Fitting a minibinder to the helices of a cyclic nucleotide-binding domain

A phenylalanine in the target's first helix lay among several hydrophobic side chains of the starting design, a 92-residue minibinder. The target was a cyclic nucleotide-binding domain-containing protein from Betaproteobacteria. All structures and outcomes here were predicted by computer, and none was tested by experiment.

Target sequence: METFSKLLSLAKCFKGFGLDDLRSLLSISSKAIWQAGEDAFAEGSDGRDMYIICSGKVNIWRKNGGKKVILASLSEGESFGEMGLIRGTGRSAGATALEETVALRIRYEKLHQAPSAATLLYKNIAQALAERLKIANDIIVFQSQTGAGLPPLSTIGRRHRAK

Starting binder: MKYLFELTESKFKVQISAGTAKVGDEEREVLVVDIIFNGNSLILVIYEDPGEFYFELFSDLEDLEEHWDELFEIASKLLEILKLFILIINEN

Modelled complex:
Amino acid sequence: METFSKLLSLAKCFKGFGLDDLRSLLSISSKAIWQAGEDAFAEGSDGRDMYIICSGKVNIWRKNGGKKVILASLSEGESFGEMGLIRGTGRSAGATALEETVALRIRYEKLHQAPSAATLLYKNIAQALAERLKIANDIIVFQSQTGAGLPPLSTIGRRHRAK
Amino acid sequence: MKYLFELTESKFKVQISAGTAKVGDEEREVLVVDIIFNGNSLILVIYEDPGEFYFELFSDLEDLEEHWDELFEIASKLLEILKLFILIINEN
């Protein structure tokens, strides 16, 4: 009964798609599902696929000194793994489901079968990454304005990277 | 869930949202599809009765016949998309 909700959760990632583009992208997509605590992928693994969360929740993390540092918590309508589509240099972070999570899997090796949809998808990814970069830059500017008399940055808290 | 799913189809803007509607005596989850063109609006309400999709059309009928083939094509594509998505989500 939640099928309509799950479809609509894709809206942000598919902004600007035509009906043929949406159909062609779905035709090369598959379901991914993870249970609570299950890794979608590990930091450093080779996968290139992108995921869009239809339901559930995923933490993005990196190890620092053997300890996982949570970089982001993602929920329905949000995507992860898109850097694998773009860079191909391995997963720069791990992704772990916090609860039962259902996602649409967009496979890197099949994107050439839907070139018009792929163009729109990459445009949407670029816009999302640009927004994350703007947020990160705003934080840097804020820190530079409040830095007079401050101790080293280790006493202010950890730096945040754009999602 | 309160997403507005916006799609472009030629000169049409297609906006999709989820809602609840009374179908007969029962409340059902529905897709509400607003097709916007040339200052006009047509609304399709799509719902599932086990194994089938149904839709109801709400329109001012003045320009409907001139665009019937295009509107039918949009509805047909949407139904194909729904069937494909159901197949994916029910995989395994």

That phenylalanine, Phe4, belonged to a leucine-rich surface spanning two target helices. The binder covered it with strands and a helix. Each trial made two swaps in the parent, the best design so far.

The first trial combined Y3L and I88S. The binder's loop residue Tyr3 had touched target Leu8 and Ser9 and hydrogen-bonded to the Glu76 backbone; its helical Ile88 had rested against target Leu26, Leu104 and residues 29 to 31. The pair was predicted to make a far worse binder and was dropped. Leucine found no steady contact, and serine only hydrogen-bonded to target backbone. Lost nonpolar coverage at either position could explain the result.

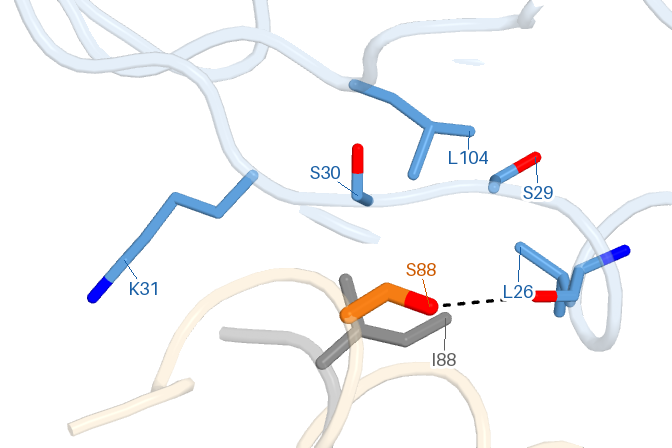
I88S beside target Leu26, Lys31 and Leu104, with the old side chain gray, the new one orange and target residues blue. Only one of the repeated predictions is pictured each time, with dashes for its possible hydrogen bonds; the description keeps to bonds found in a majority of the models.

The second trial paired F5Y with E48R, both in strands. Binder Phe5 had touched target Leu8, Leu10, Ala11, Phe14 and Leu22, while Glu48 had no steady partner. In the model, the variant looked neither better nor worse than the parent, which was retained. Tyrosine lost target Leu8 and Leu10 but hydrogen-bonded to the Phe14 backbone, perhaps an even exchange. Arginine merely grazed target Thr3.

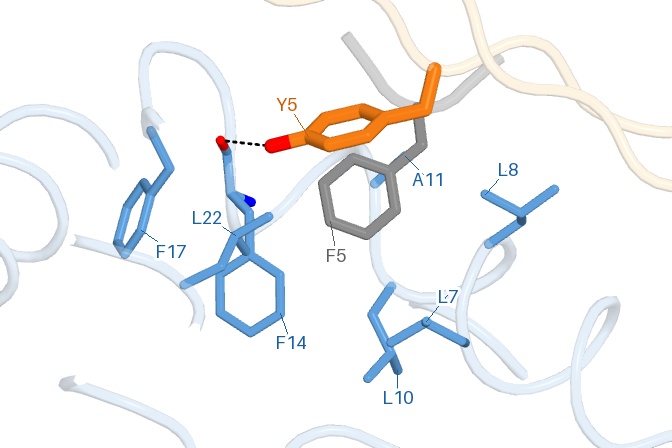
F5Y among target Leu8, Leu10, Ala11, Phe14 and Leu22.

Next came L7H and I16L. In the binder's strands, Leu7 had met target Phe17 and Leu19, and Ile16 had met target Leu8. Predicted binding remained comparable, and neither swap was kept. Histidine left Leu19 but touched target Gly18 and hydrogen-bonded to the Phe17 backbone, possibly in compensation. The new leucine preserved the Leu8 contact.

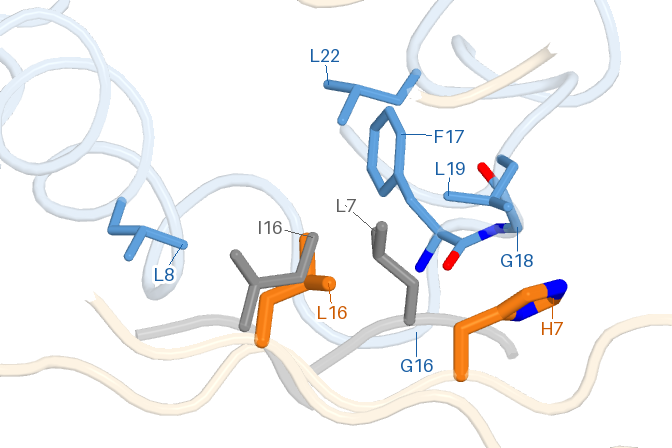
L7H and I16L near target Leu8, Phe17, Gly18 and Leu19.

The fourth trial made the strand swaps T8L and E29N. Binder Thr8 had skimmed target residues 17 to 19, and Glu29 had leaned on target Phe4. The complex was expected to be about as stable as before, so the parent stood. Leucine stayed peripheral and asparagine touched target Met1 instead, suggesting that little depended on either position in this parent.

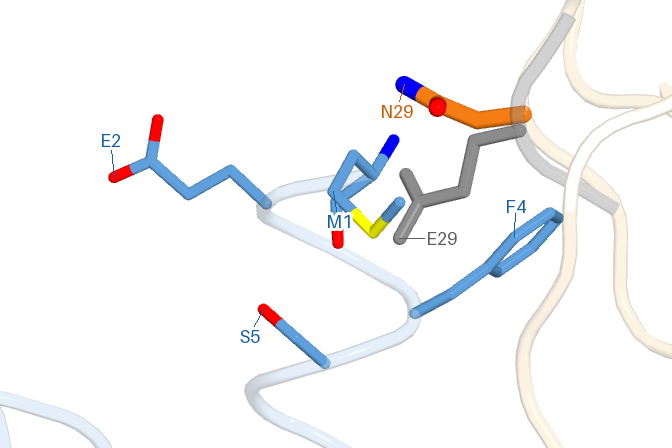
E29N near target Met1, Glu2, Phe4 and Ser5.

I16L then returned with L78A. Binder Ile16 had touched target Leu8, and Leu78, in the helix, target Leu19. The swaps made for an essentially unchanged binder in the prediction and were set aside. Leucine kept its partner while alanine lost contact, perhaps tolerably because other binder residues also surrounded target Leu19.

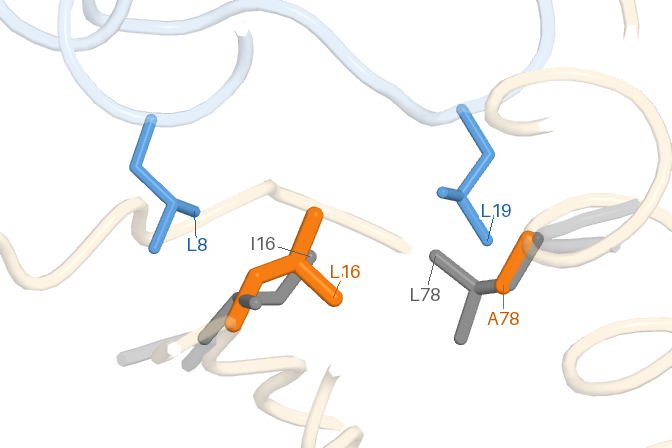
I16L and L78A with target Leu8 and Leu19.

The sixth trial joined E48D and I89Q. Binder Glu48 had lacked a steady contact, and Ile89, near the helix end, had hydrogen-bonded through its backbone to target Lys31. The modelled variant looked level with the parent and was not adopted. Aspartate reached target Phe4, and glutamine retained the bond, which needed no particular side chain.

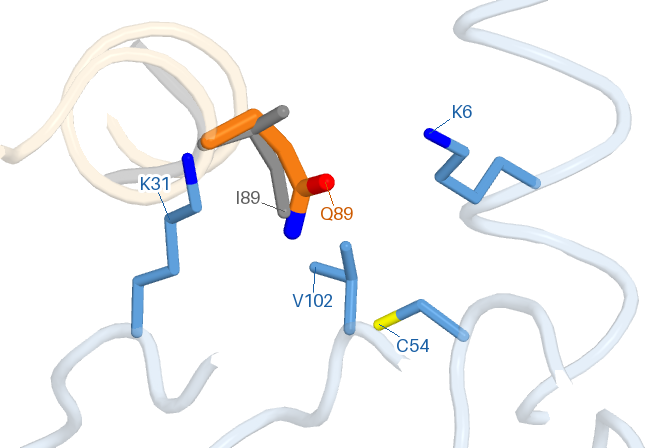
I89Q near target Lys6, Lys31, Cys54 and Val102.

The seventh trial brought M1V and F85W. The binder's terminal Met1 had touched target Ser5, Ser9 and Glu76, and its helical Phe85 had sat among target Thr3, Lys6, Leu7 and Leu10. Predicted binding improved, and the variant became the parent. Valine made no steady contact. Tryptophan kept phenylalanine's partners, added target Leu26 and Cys54, and hydrogen-bonded to the Thr3 backbone. Its larger ring, bearing an NH donor, probably suited this hollow, although the swaps were not tested separately.

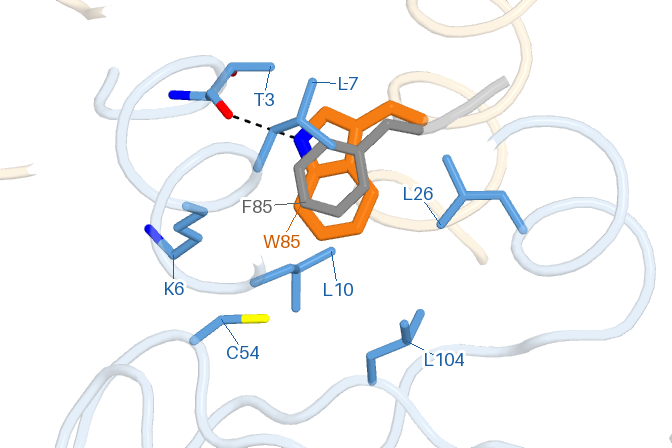
F85W among target Thr3, Lys6, Leu7, Leu10, Leu26 and Cys54.

L7V and W85N followed. Binder Leu7 had lain along target Phe17, Gly18 and Leu19, and Trp85 had filled the hollow just described. With these swaps the complex was expected to be far less stable, and they were discarded. The model could not place the binder reliably, so no new contacts could be read. Small, polar asparagine was unlikely to replace a buried ring, but the shorter valine may also have mattered.

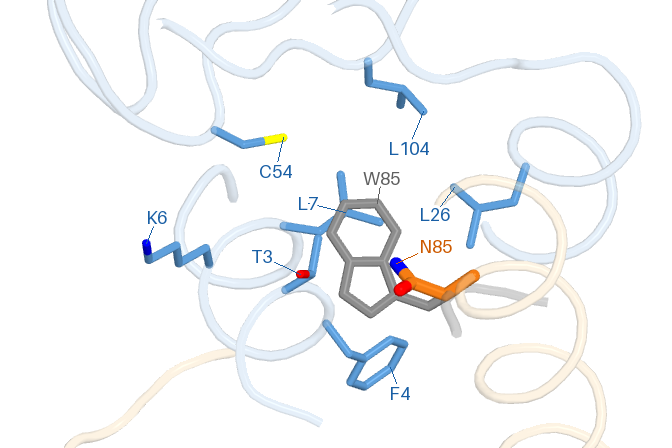
W85N near target Thr3, Lys6, Leu7, Leu26 and Cys54.

The ninth trial combined I16Y and E29K. Binder Ile16 had touched target Leu8. In this parent, Glu29 had touched target Glu2 and Phe4 and hydrogen-bonded to the backbone of residues 3 to 5 and to Ser5 itself. The pair made for a far worse predicted binder and was rejected. Tyrosine only brushed target Leu8 and Leu19, and lysine made no steady contact. The exposed NH groups that begin a helix welcome an acceptor such as glutamate, or the asparagine tolerated earlier, whereas lysine cannot serve. Tyrosine's bulk may have added to the loss.

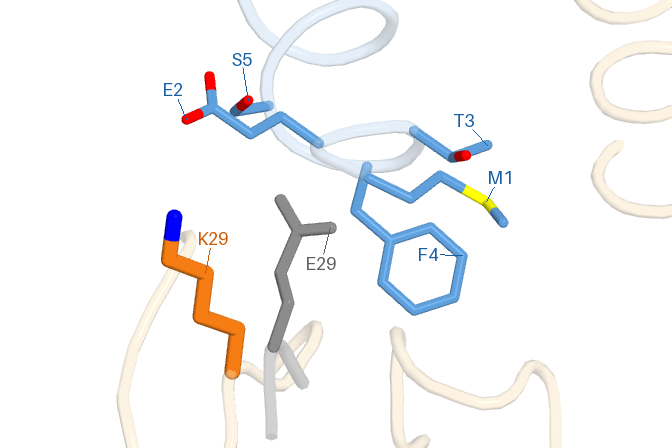
E29K beside target residues Met1 through Ser5.

The tenth trial tested I16T and L82K. Binder Ile16 had met target Leu8, and the helical Leu82 had met target Phe4. The variant looked like a worse binder in the model, and the parent stayed. Threonine scarcely reached Leu8, while lysine still lay against Phe4. Thinner hydrophobic contact, a charge beside the ring, or both were plausible causes.

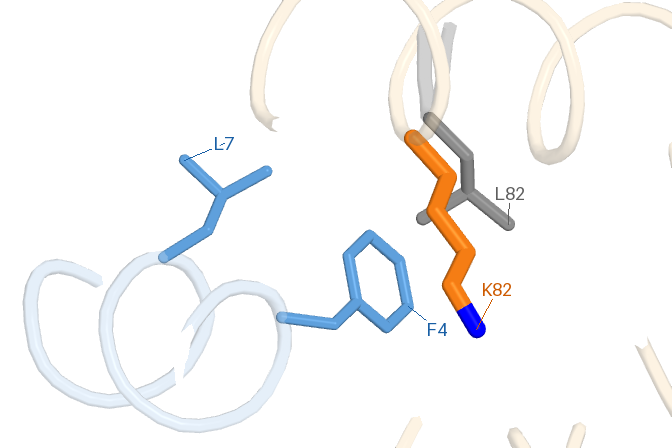
L82K beside target Phe4 and Leu7.

I81N and W85K both altered the binder's helix. Ile81 had contacted target Leu19, Leu22 and Arg23, and Trp85 had occupied the hollow by target Leu7, Leu10 and Leu26. Computed binding deteriorated sharply, and the pair was dropped. No dependable arrangement of the complex emerged. Both swaps put polar groups against leucines, probably at the cost of shedding water without finding partners.

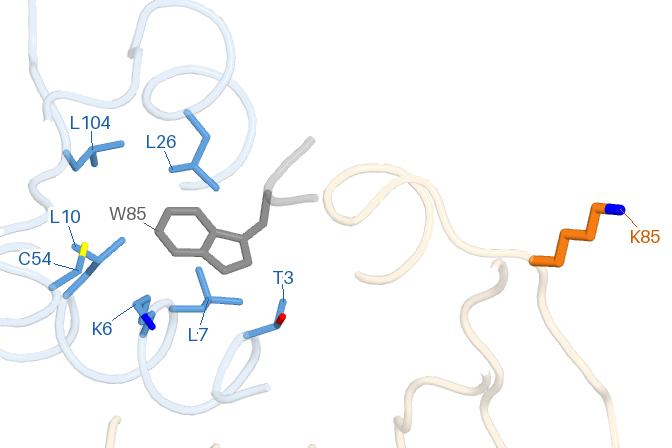
W85K, laid onto the parent's pose, near target Lys6, Leu7, Leu10 and Leu26.

The twelfth trial paired F5M with I86N. Binder Phe5 had touched target Leu8, Ala11, Phe14 and Leu22, while the helical Ile86 had only grazed target Thr3. The complex was predicted to be more stable, and both swaps were carried forward. Methionine met target Leu7, Leu8 and Ala11, and asparagine stayed marginal. Nearby, binder Leu7 reached target Leu22, and binder Thr8 formed backbone-to-backbone hydrogen bonds with target Phe17 and Leu19. Flexible methionine may have let the strand settle closer than either aromatic ring had allowed, though its effect was not isolated.

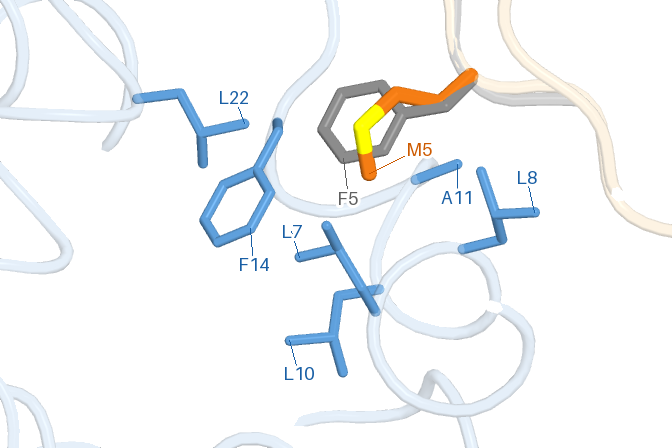
F5M among target Leu7, Leu8, Ala11, Phe14 and Leu22.

Next were the strand swaps S17E and L31V. Binder Ser17 had skirted target Leu8, and Leu31 had touched both Phe4 and Leu8. They made for a binder of similar predicted strength and were not kept. Glutamate remained at the margin, and valine retained only Phe4, perhaps enough while its neighbors covered Leu8.

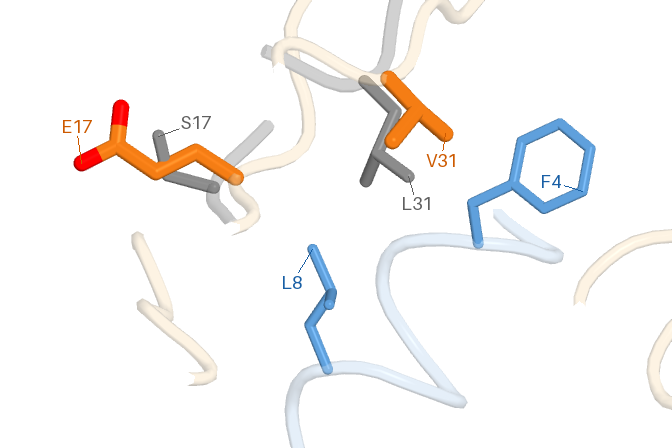
L31V and S17E near target Phe4 and Leu8.

The fourteenth trial combined I16L with I46V. Binder Ile16 had rested on target Leu8, and Ile46, in another strand, had brushed target Phe4. The variant looked like a better binder in the prediction and became the parent. Both new residues kept the same partners. Elsewhere, binder Met5 exchanged target Leu7 for Leu10, and binder Glu48 and Ile89 reached target Met1 and Val102, respectively. These contacts did not clearly explain the gain, and I16L had brought none in its earlier pairings.

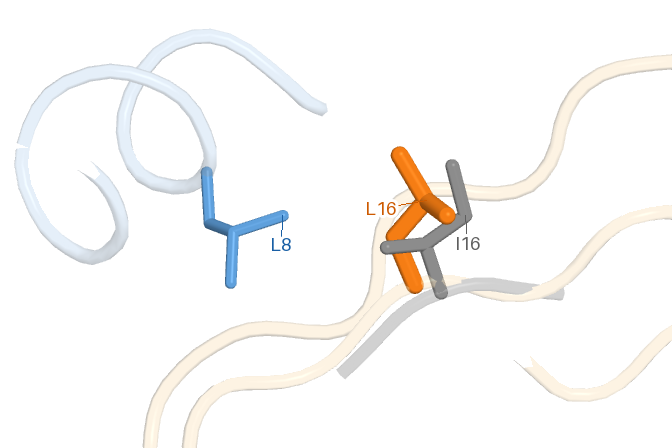
I16L against target Leu8.

The fifteenth trial made Y3F and F53Y. Binder Tyr3 had touched target Leu8, Ser9 and Glu76, hydrogen-bonding to Glu76, and the strand residue Phe53 had touched target Phe4. Predicted binding remained comparable, leaving the parent in place. Phenylalanine lost the hydrogen bond but kept the other contacts and added target Gly77, while tyrosine stayed on Phe4. At both positions the ring seemed to matter more than a hydroxyl.

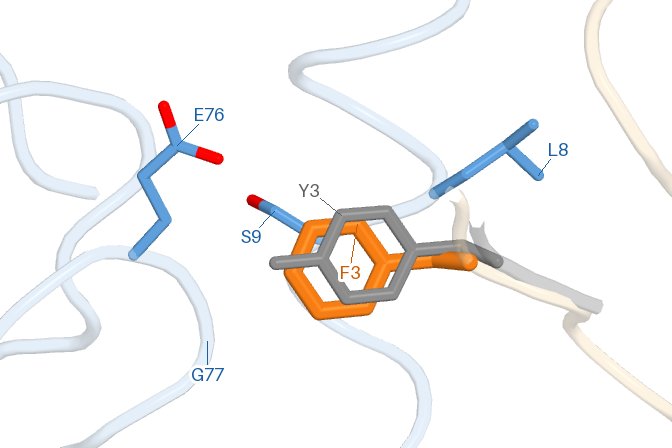
Y3F beside target Leu8, Ser9, Glu76 and Gly77.

The best design overall came from the fourteenth trial. It carried M1V, F5M, I16L, I46V, F85W and I86N, had a confidently modelled interface, and was predicted to bind far better than the start.

Final binder: VKYLMELTESKFKVQLSAGTAKVGDEEREVLVVDIIFNGNSLILVVYEDPGEFYFELFSDLEDLEEHWDELFEIASKLLEILKLWNLIINEN

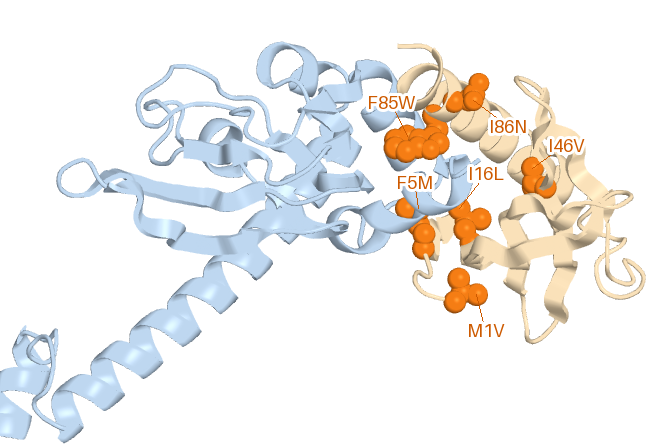
The final complex, with the target pale blue, the binder pale orange and side chains differing from the start as orange spheres.

Although every swap was tested with a partner, the predictions favored a consistent pattern. Along the binder's helix, they favored tryptophan at 85 in the hollow by target Leu7, Leu10 and Leu26, with nonpolar side chains at 81, 82 and 88. Across the sheet and adjoining loop, they favored methionine at 5, leucine or isoleucine at 16 and an aromatic ring at 3, all around target Leu8, plus a hydrogen-bond acceptor at 29 facing the start of the target's first helix. Binder positions 31, 53, 78 and 89 tolerated the changes tried. The predictions disfavored variants that put polar or charged residues at the hydrophobic positions 16, 81, 82, 85 or 88, or a positive charge at 29.